Client: The target is a DUF4177 domain-containing protein from Cyanophyceae: MYQWEYRTVKFYAQGSLDAGRINEIELEDILNELGARGWELVTILPGTRANGELFDFVAVLKREVNS

The starting nanobody, numbered sequentially, is: QVQLVESGGGLVQAGGSLRLSCAASGRTSIIQITGWYRQAPGKQRELVAAIRISGGTDYGDFVKGRFTISRGNAKNTVYLQMNSLSVEDTAVYYCAAATYDIGGPKEDWEDLFLYWGQGTQVTVSS

Here is the predicted structure of the unmutated complex.
Amino acid sequence: MYQWEYRTVKFYAQGSLDAGRINEIELEDILNELGARGWELVTILPGTRANGELFDFVAVLKREVNS
Amino acid sequence: QVQLVESGGGLVQAGGSLRLSCAASGRTSIIQITGWYRQAPGKQRELVAAIRISGGTDYGDFVKGRFTISRGNAKNTVYLQMNSLSVEDTAVYYCAAATYDIGGPKEDWEDLFLYWGQGTQVTVSS
């Protein structure tokens, strides 16, 4: 039986991305470092401010529970 | 890569104060959150404080207003001001950082910090 633990992390796009894009090099580096610790990316959710501008992204991560 | 070096530890009498520094080097512009952890002998490592690039802060419950985390003007250095110290504050204090912001329950944050310093000893004498 598999059990999963979940975490969320946030990336800030404000001032560093054109049209709300994430910096691919930074994202890849982060995912690889988290992956080395057993974290798998489940999804990336865009976040918007009340004015509709894209300012951040939430990554949902999972890791198998070691008991 | 990011490297973190702690300084400012030492021996202090109970009731005294101490200021720890965490100096970051390497690709420091990508750091989003910096925190302090501590570990006393035989105990689990625990969050002391964290500060985000936005200026938002969080503290461990045991801090009770005695400690303050802040960022230096150049933003490569994060400080922990520790006041009203007691013998229970004796521990190795570690600086930690991540290149993303961290949310959720504070007890879950430790595994999400990617970079760690080597630690500085704080000893509080009675």

Consultant: Every structure and outcome here reflects a prediction of the interface rather than a laboratory measurement.

Client: In CDR3, L114 rests against target E33, L34 and R37. What does L114D do?

Consultant: It is predicted to impair binding, and no reliable pose emerges. A short, charged side chain probably cannot replace leucine's nonpolar packing.

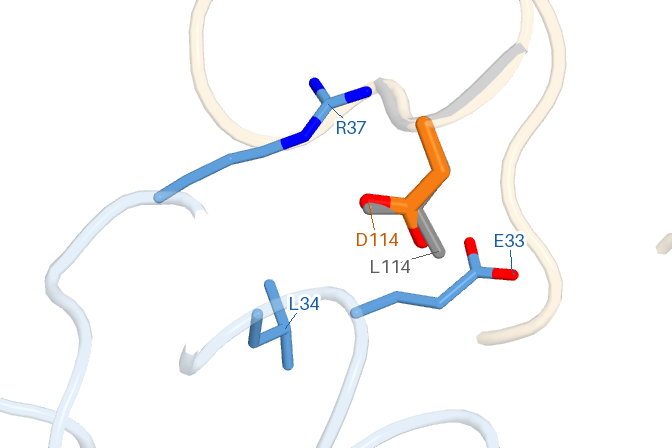
L114D overlaid on the earlier pose, with the old side chain gray, the new one orange and target E33, L34 and R37 blue. Only one of the repeated predictions is pictured each time, with dashes for its possible hydrogen bonds; the discussion ignores those that don't recur across predictions.

Client: What about Y100F with D101E? Binder Y100 touches target V9, F11, I30 and L34, while D101 hydrogen-bonds to target Y12 and the K10 backbone.

Consultant: This candidate performs about the same in silico, so the start remains the working design. Both replacements keep those contacts, suggesting that a similar ring and acid suffice here.

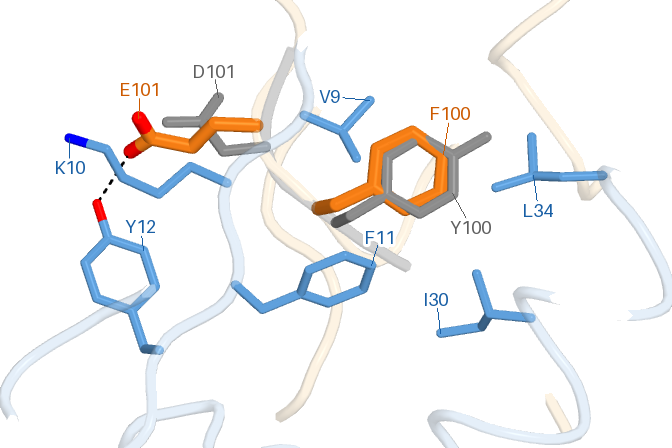
Y100F and D101E with target V9, K10, F11, Y12, I30 and L34.

Client: And I53R with Y115K? I53, in CDR2, has no steady partner; Y115 hydrogen-bonds to target E33.

Consultant: The pair is predicted to improve binding and is carried forward. Binder K115 forms a salt bridge with E33, R53 finds no steady partner, and G103 gains a backbone bond to target T8. Charge pairing is a plausible cause, though neither change is isolated.

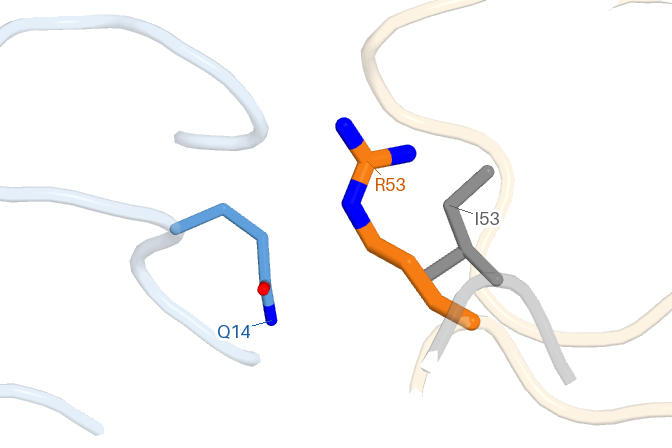
I53R near target Q14.

Client: Binder Q32 lies against target Y12, and I102 grazes target T8. How do Q32S and I102T fare together?

Consultant: They are predicted to destabilize the complex greatly, leaving no dependable pose. Serine may be too short to reach Y12, but threonine's polarity could also matter.

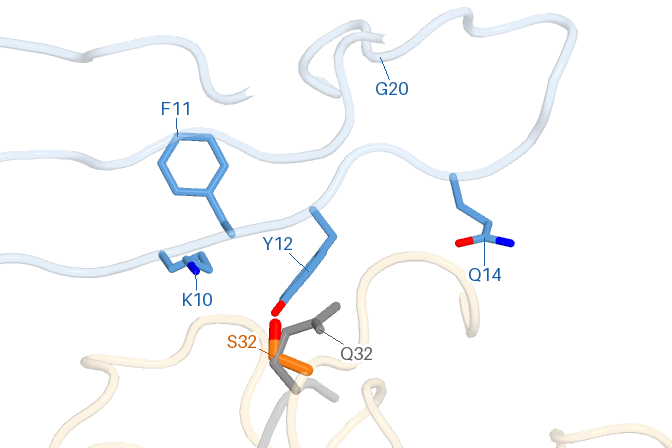
Q32S with target K10, F11, Y12, Q14 and G20.

Client: Next is D108N with L112W. D108 forms a salt bridge with target R7, and L112 contacts target R7 and W39.

Consultant: This candidate underperforms in silico. Tryptophan additionally reaches target V9, L34 and L61, while N108 makes only a backbone hydrogen bond to R7. Binder G103 loses its bond to target T8, and binder D111 its salt bridge with target R63, so the bulky ring may displace its neighbours.

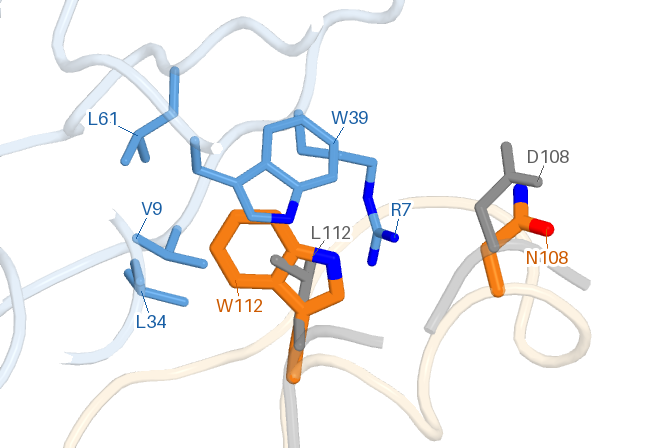
L112W and D108N with target R7, V9, L34, W39 and L61.

Client: Suppose those same neighbours of target R7 change by D108R and L112V?

Consultant: That is predicted to impair binding severely, with no trustworthy pose. Valine may fall short of target W39, or arginine may fit poorly; their effects cannot be separated.

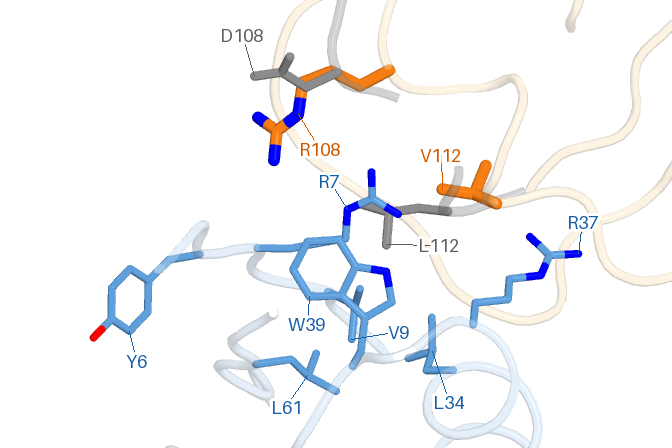
L112V and D108R amid target residues including R7, V9 and W39.

Client: R53S with D108W replaces a binder residue without steady contacts and, again, the partner of target R7. What happens?

Consultant: It underperforms badly in silico, and the nanobody's placement is uncertain. Tryptophan's bulk beside R7 is the likelier culprit, though that is an inference.

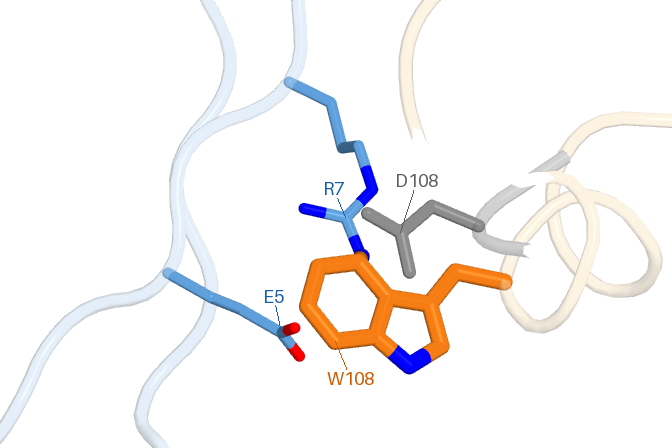
D108W beside target E5 and R7.

Client: Binder T99 only brushes target F11, I22 and I30. What does T99V do?

Consultant: It is predicted to stabilize the complex and joins the working design. Valine settles against target I22 and I30, and binder G103 and F113 gain backbone hydrogen bonds to target R7 and R37, respectively. Trading a hydroxyl for a methyl probably suits this nonpolar patch.

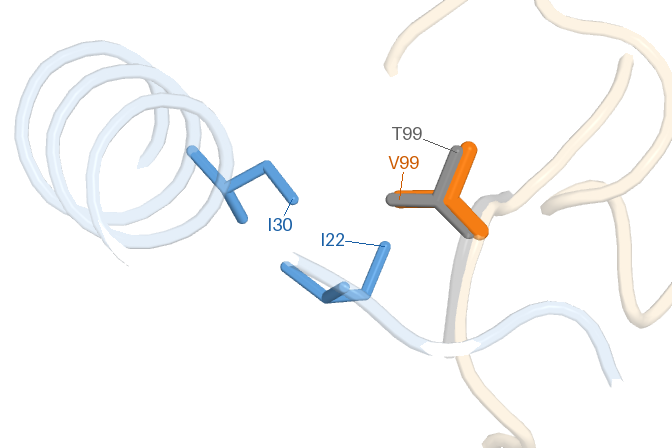
T99V with target I22 and I30.

Client: How about V99G with G103Y? V99 has that packing, and G103 bonds through its backbone to target R7 and T8.

Consultant: Predicted binding is essentially unchanged, and the working design stays. Glycine only skims the patch, while tyrosine leans on target K10. Contacts shift elsewhere, with binder Q32 and R53 reaching target A19, which may offset the losses.

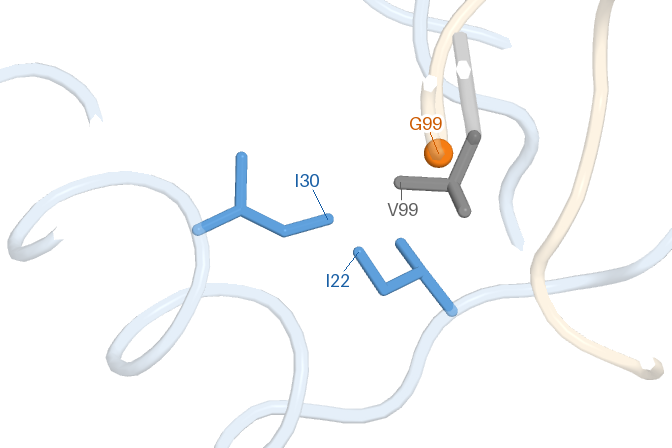
V99G with target I22 and I30.

Client: And G103Y alone, at that link to target R7 and T8?

Consultant: On its own, it underperforms in silico. Tyrosine hydrogen-bonds to target Y12, but both backbone bonds disappear. Glycine probably lets the loop lie close to the target strand, and the previous candidate's flexible G99 may help accommodate tyrosine.

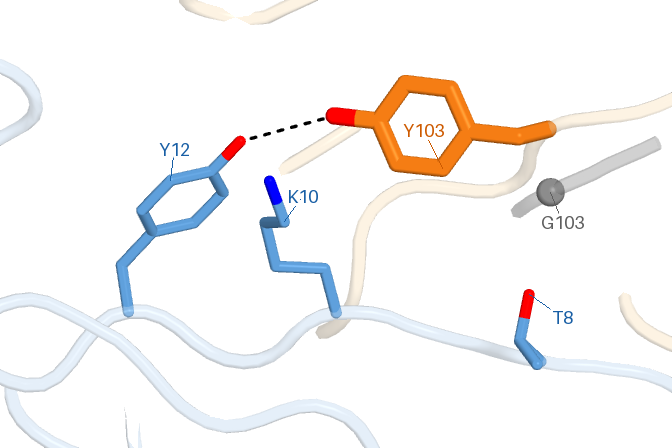
G103Y with target T8, K10 and Y12.

Client: What of D108R with L114R? D108 now makes a backbone hydrogen bond to target R7, and L114 still meets target E33, L34 and R37.

Consultant: Together they are predicted to destabilize the complex sharply. No credible pose is available to explain it, but arginine at binder position 114 would plausibly sit badly beside nonpolar L34 and positive R37.

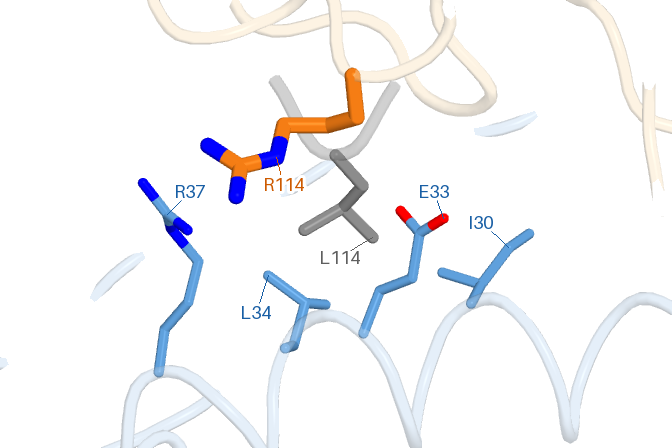
L114R with target I30, E33, L34 and R37.

Client: Binder I102 makes only glancing contact with target R7 and T8. How does I102Y compare?

Consultant: It underperforms by a wide margin in silico and yields no settled pose. The sparse contacts don't explain this; perhaps isoleucine supports the loop's shape.

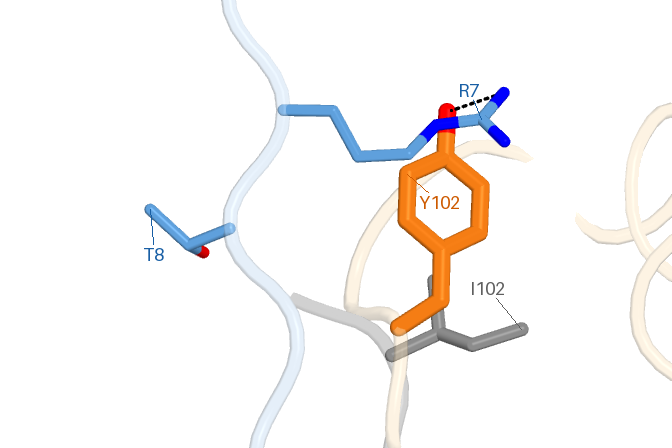
I102Y beside target R7 and T8.

Client: Then Y100R with G103V? Y100 covers target V9, F11 and I30, and G103 holds target R7 and T8.

Consultant: These changes are predicted to impair binding greatly, with no convincing placement. Arginine would put charge on a hydrophobic surface, and branched valine may hinder backbone pairing.

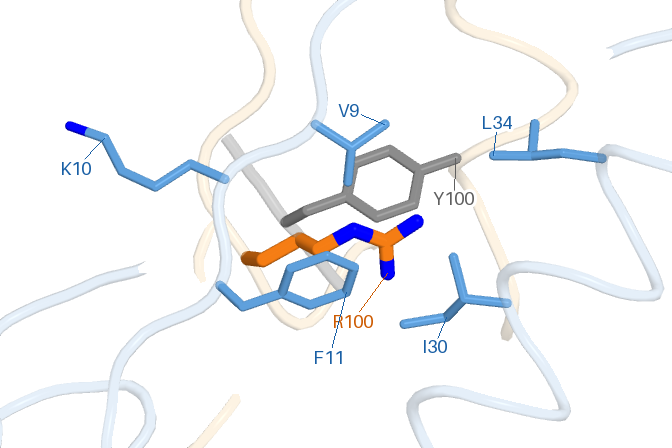
Y100R with target V9, K10, F11, I30 and L34.

Client: Consider V99K with L114N. V99 contacts target I22 and I30, and L114 contacts target E33, L34 and R37.

Consultant: The combination is predicted to destabilize the complex. Lysine keeps target I30 and forms a salt bridge with E33, but asparagine hardly reaches E33 or R37. Lost hydrophobic packing probably outweighs the new charge pair.

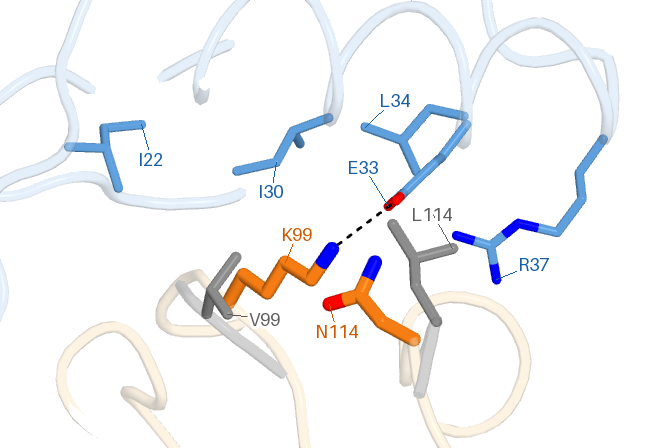
L114N and V99K with target I22, I30, E33, L34 and R37.

Client: What about Y100L with L114I? Y100 sits on target V9, F11 and I30, and L114 on the target helix around L34.

Consultant: In silico it underperforms heavily, without a reliable pose. Both replacements are hydrophobic, so shape apparently matters at one or both positions.

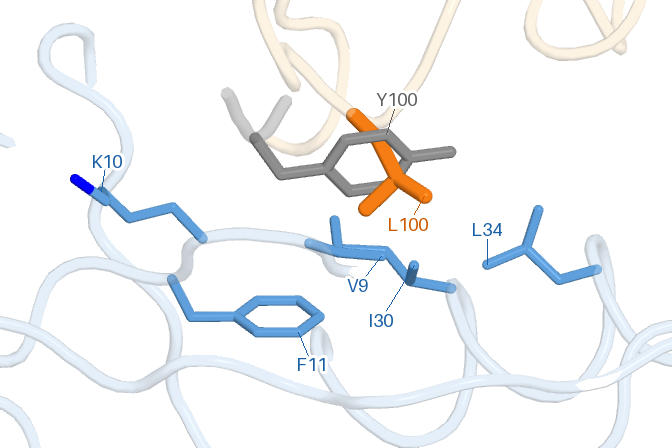
Y100L with target V9, K10, F11, I30 and L34.

Client: And D101V with D108K? D101 bonds to target Y12 and the K10 backbone, and D108 has its backbone bond to target R7.

Consultant: This candidate outperforms the working design in silico and replaces it. Both backbone bonds persist, while the Y12 bond goes. Removing two acids may lower the cost of shedding water, and valine favors strand geometry, but the contacts don't explain the gain or single out either change. Positive charge at binder position 108 is evidently tolerable.

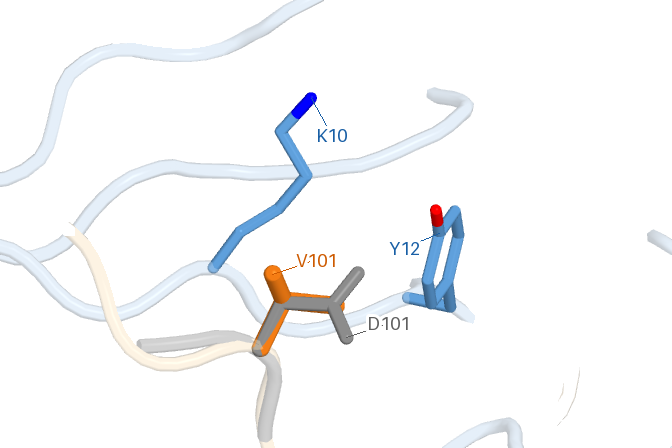
D101V with target K10 and Y12.

Client: How does Y100F with K108G fare? Y100 still touches target V9, F11 and I30, and K108 bonds to target R7.

Consultant: It is predicted to impair binding. Phenylalanine adds target L34, but glycine scarcely meets R7. Since Y100F is tolerated alongside D101E, a loop loosened by glycine seems the likelier cause.

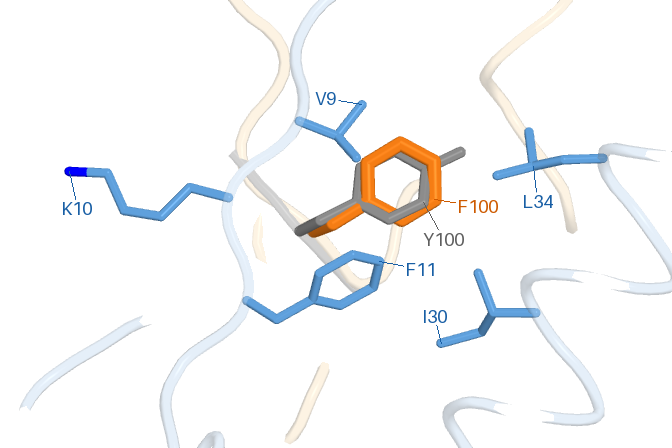
Y100F with target V9, K10, F11, I30 and L34.

Client: And Y100F, on that same patch, with L114I? L114 now rests on target L34 and R37.

Consultant: That pairing is predicted to destabilize the complex greatly. Both new side chains touch more of the target helix, yet binder G103 loses its bonds to target R7 and T8. Isoleucine's branching may shift the loop, although L114I never appears alone.

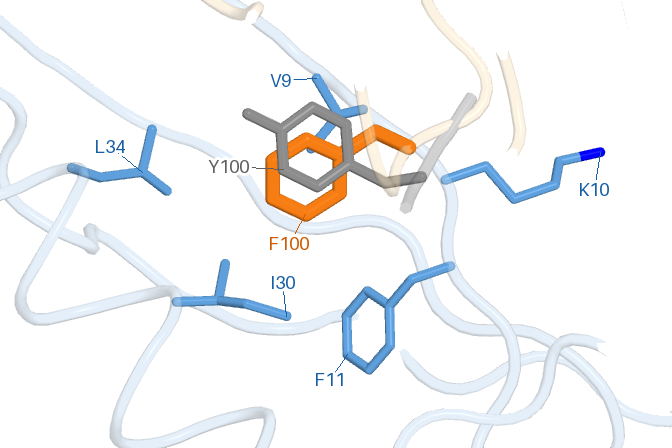
Y100F among target V9, K10, F11, I30 and L34.

Client: Which design comes out best overall?

Consultant: The one carrying I53R, T99V, D101V, D108K and Y115K, which far outperforms the start in silico and has a confidently predicted interface: QVQLVESGGGLVQAGGSLRLSCAASGRTSIIQITGWYRQAPGKQRELVAAIRRSGGTDYGDFVKGRFTISRGNAKNTVYLQMNSLSVEDTAVYYCAAAVYVIGGPKEKWEDLFLKWGQGTQVTVSS

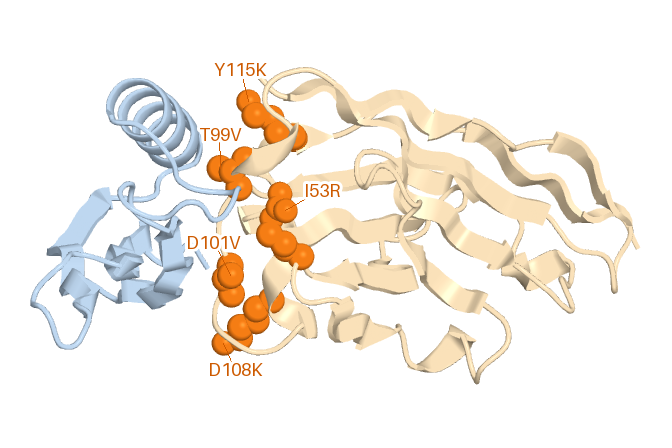
The final complex, with the target pale blue, the binder pale orange and side chains differing from the start as orange spheres.

Client: So what does this target want from a binder?

Consultant: The predictions favor a CDR3 that combines hydrophobic packing with backbone pairing. That means valine at binder position 99 against target I22 and I30, an aromatic ring at 100 over target V9, F11 and I30, and leucines at 112 and 114 against target W39 and L34, respectively. Binder V101 and G103 pair with the target strand at K10 and T8, with isoleucine preferred between them, while K108 makes a backbone bond to target R7. Around this core, binder R27, D111 and K115 form salt bridges with target E26, R63 and E33.

The predictions disfavor aspartate at 114 and tyrosine alone at 102 or 103. Paired changes also caution against losing the ring at 100, replacing either leucine, shortening binder Q32, or putting arginine, tryptophan or glycine at 108. Extra contacts seem a poor trade when they disturb the backbone pairing.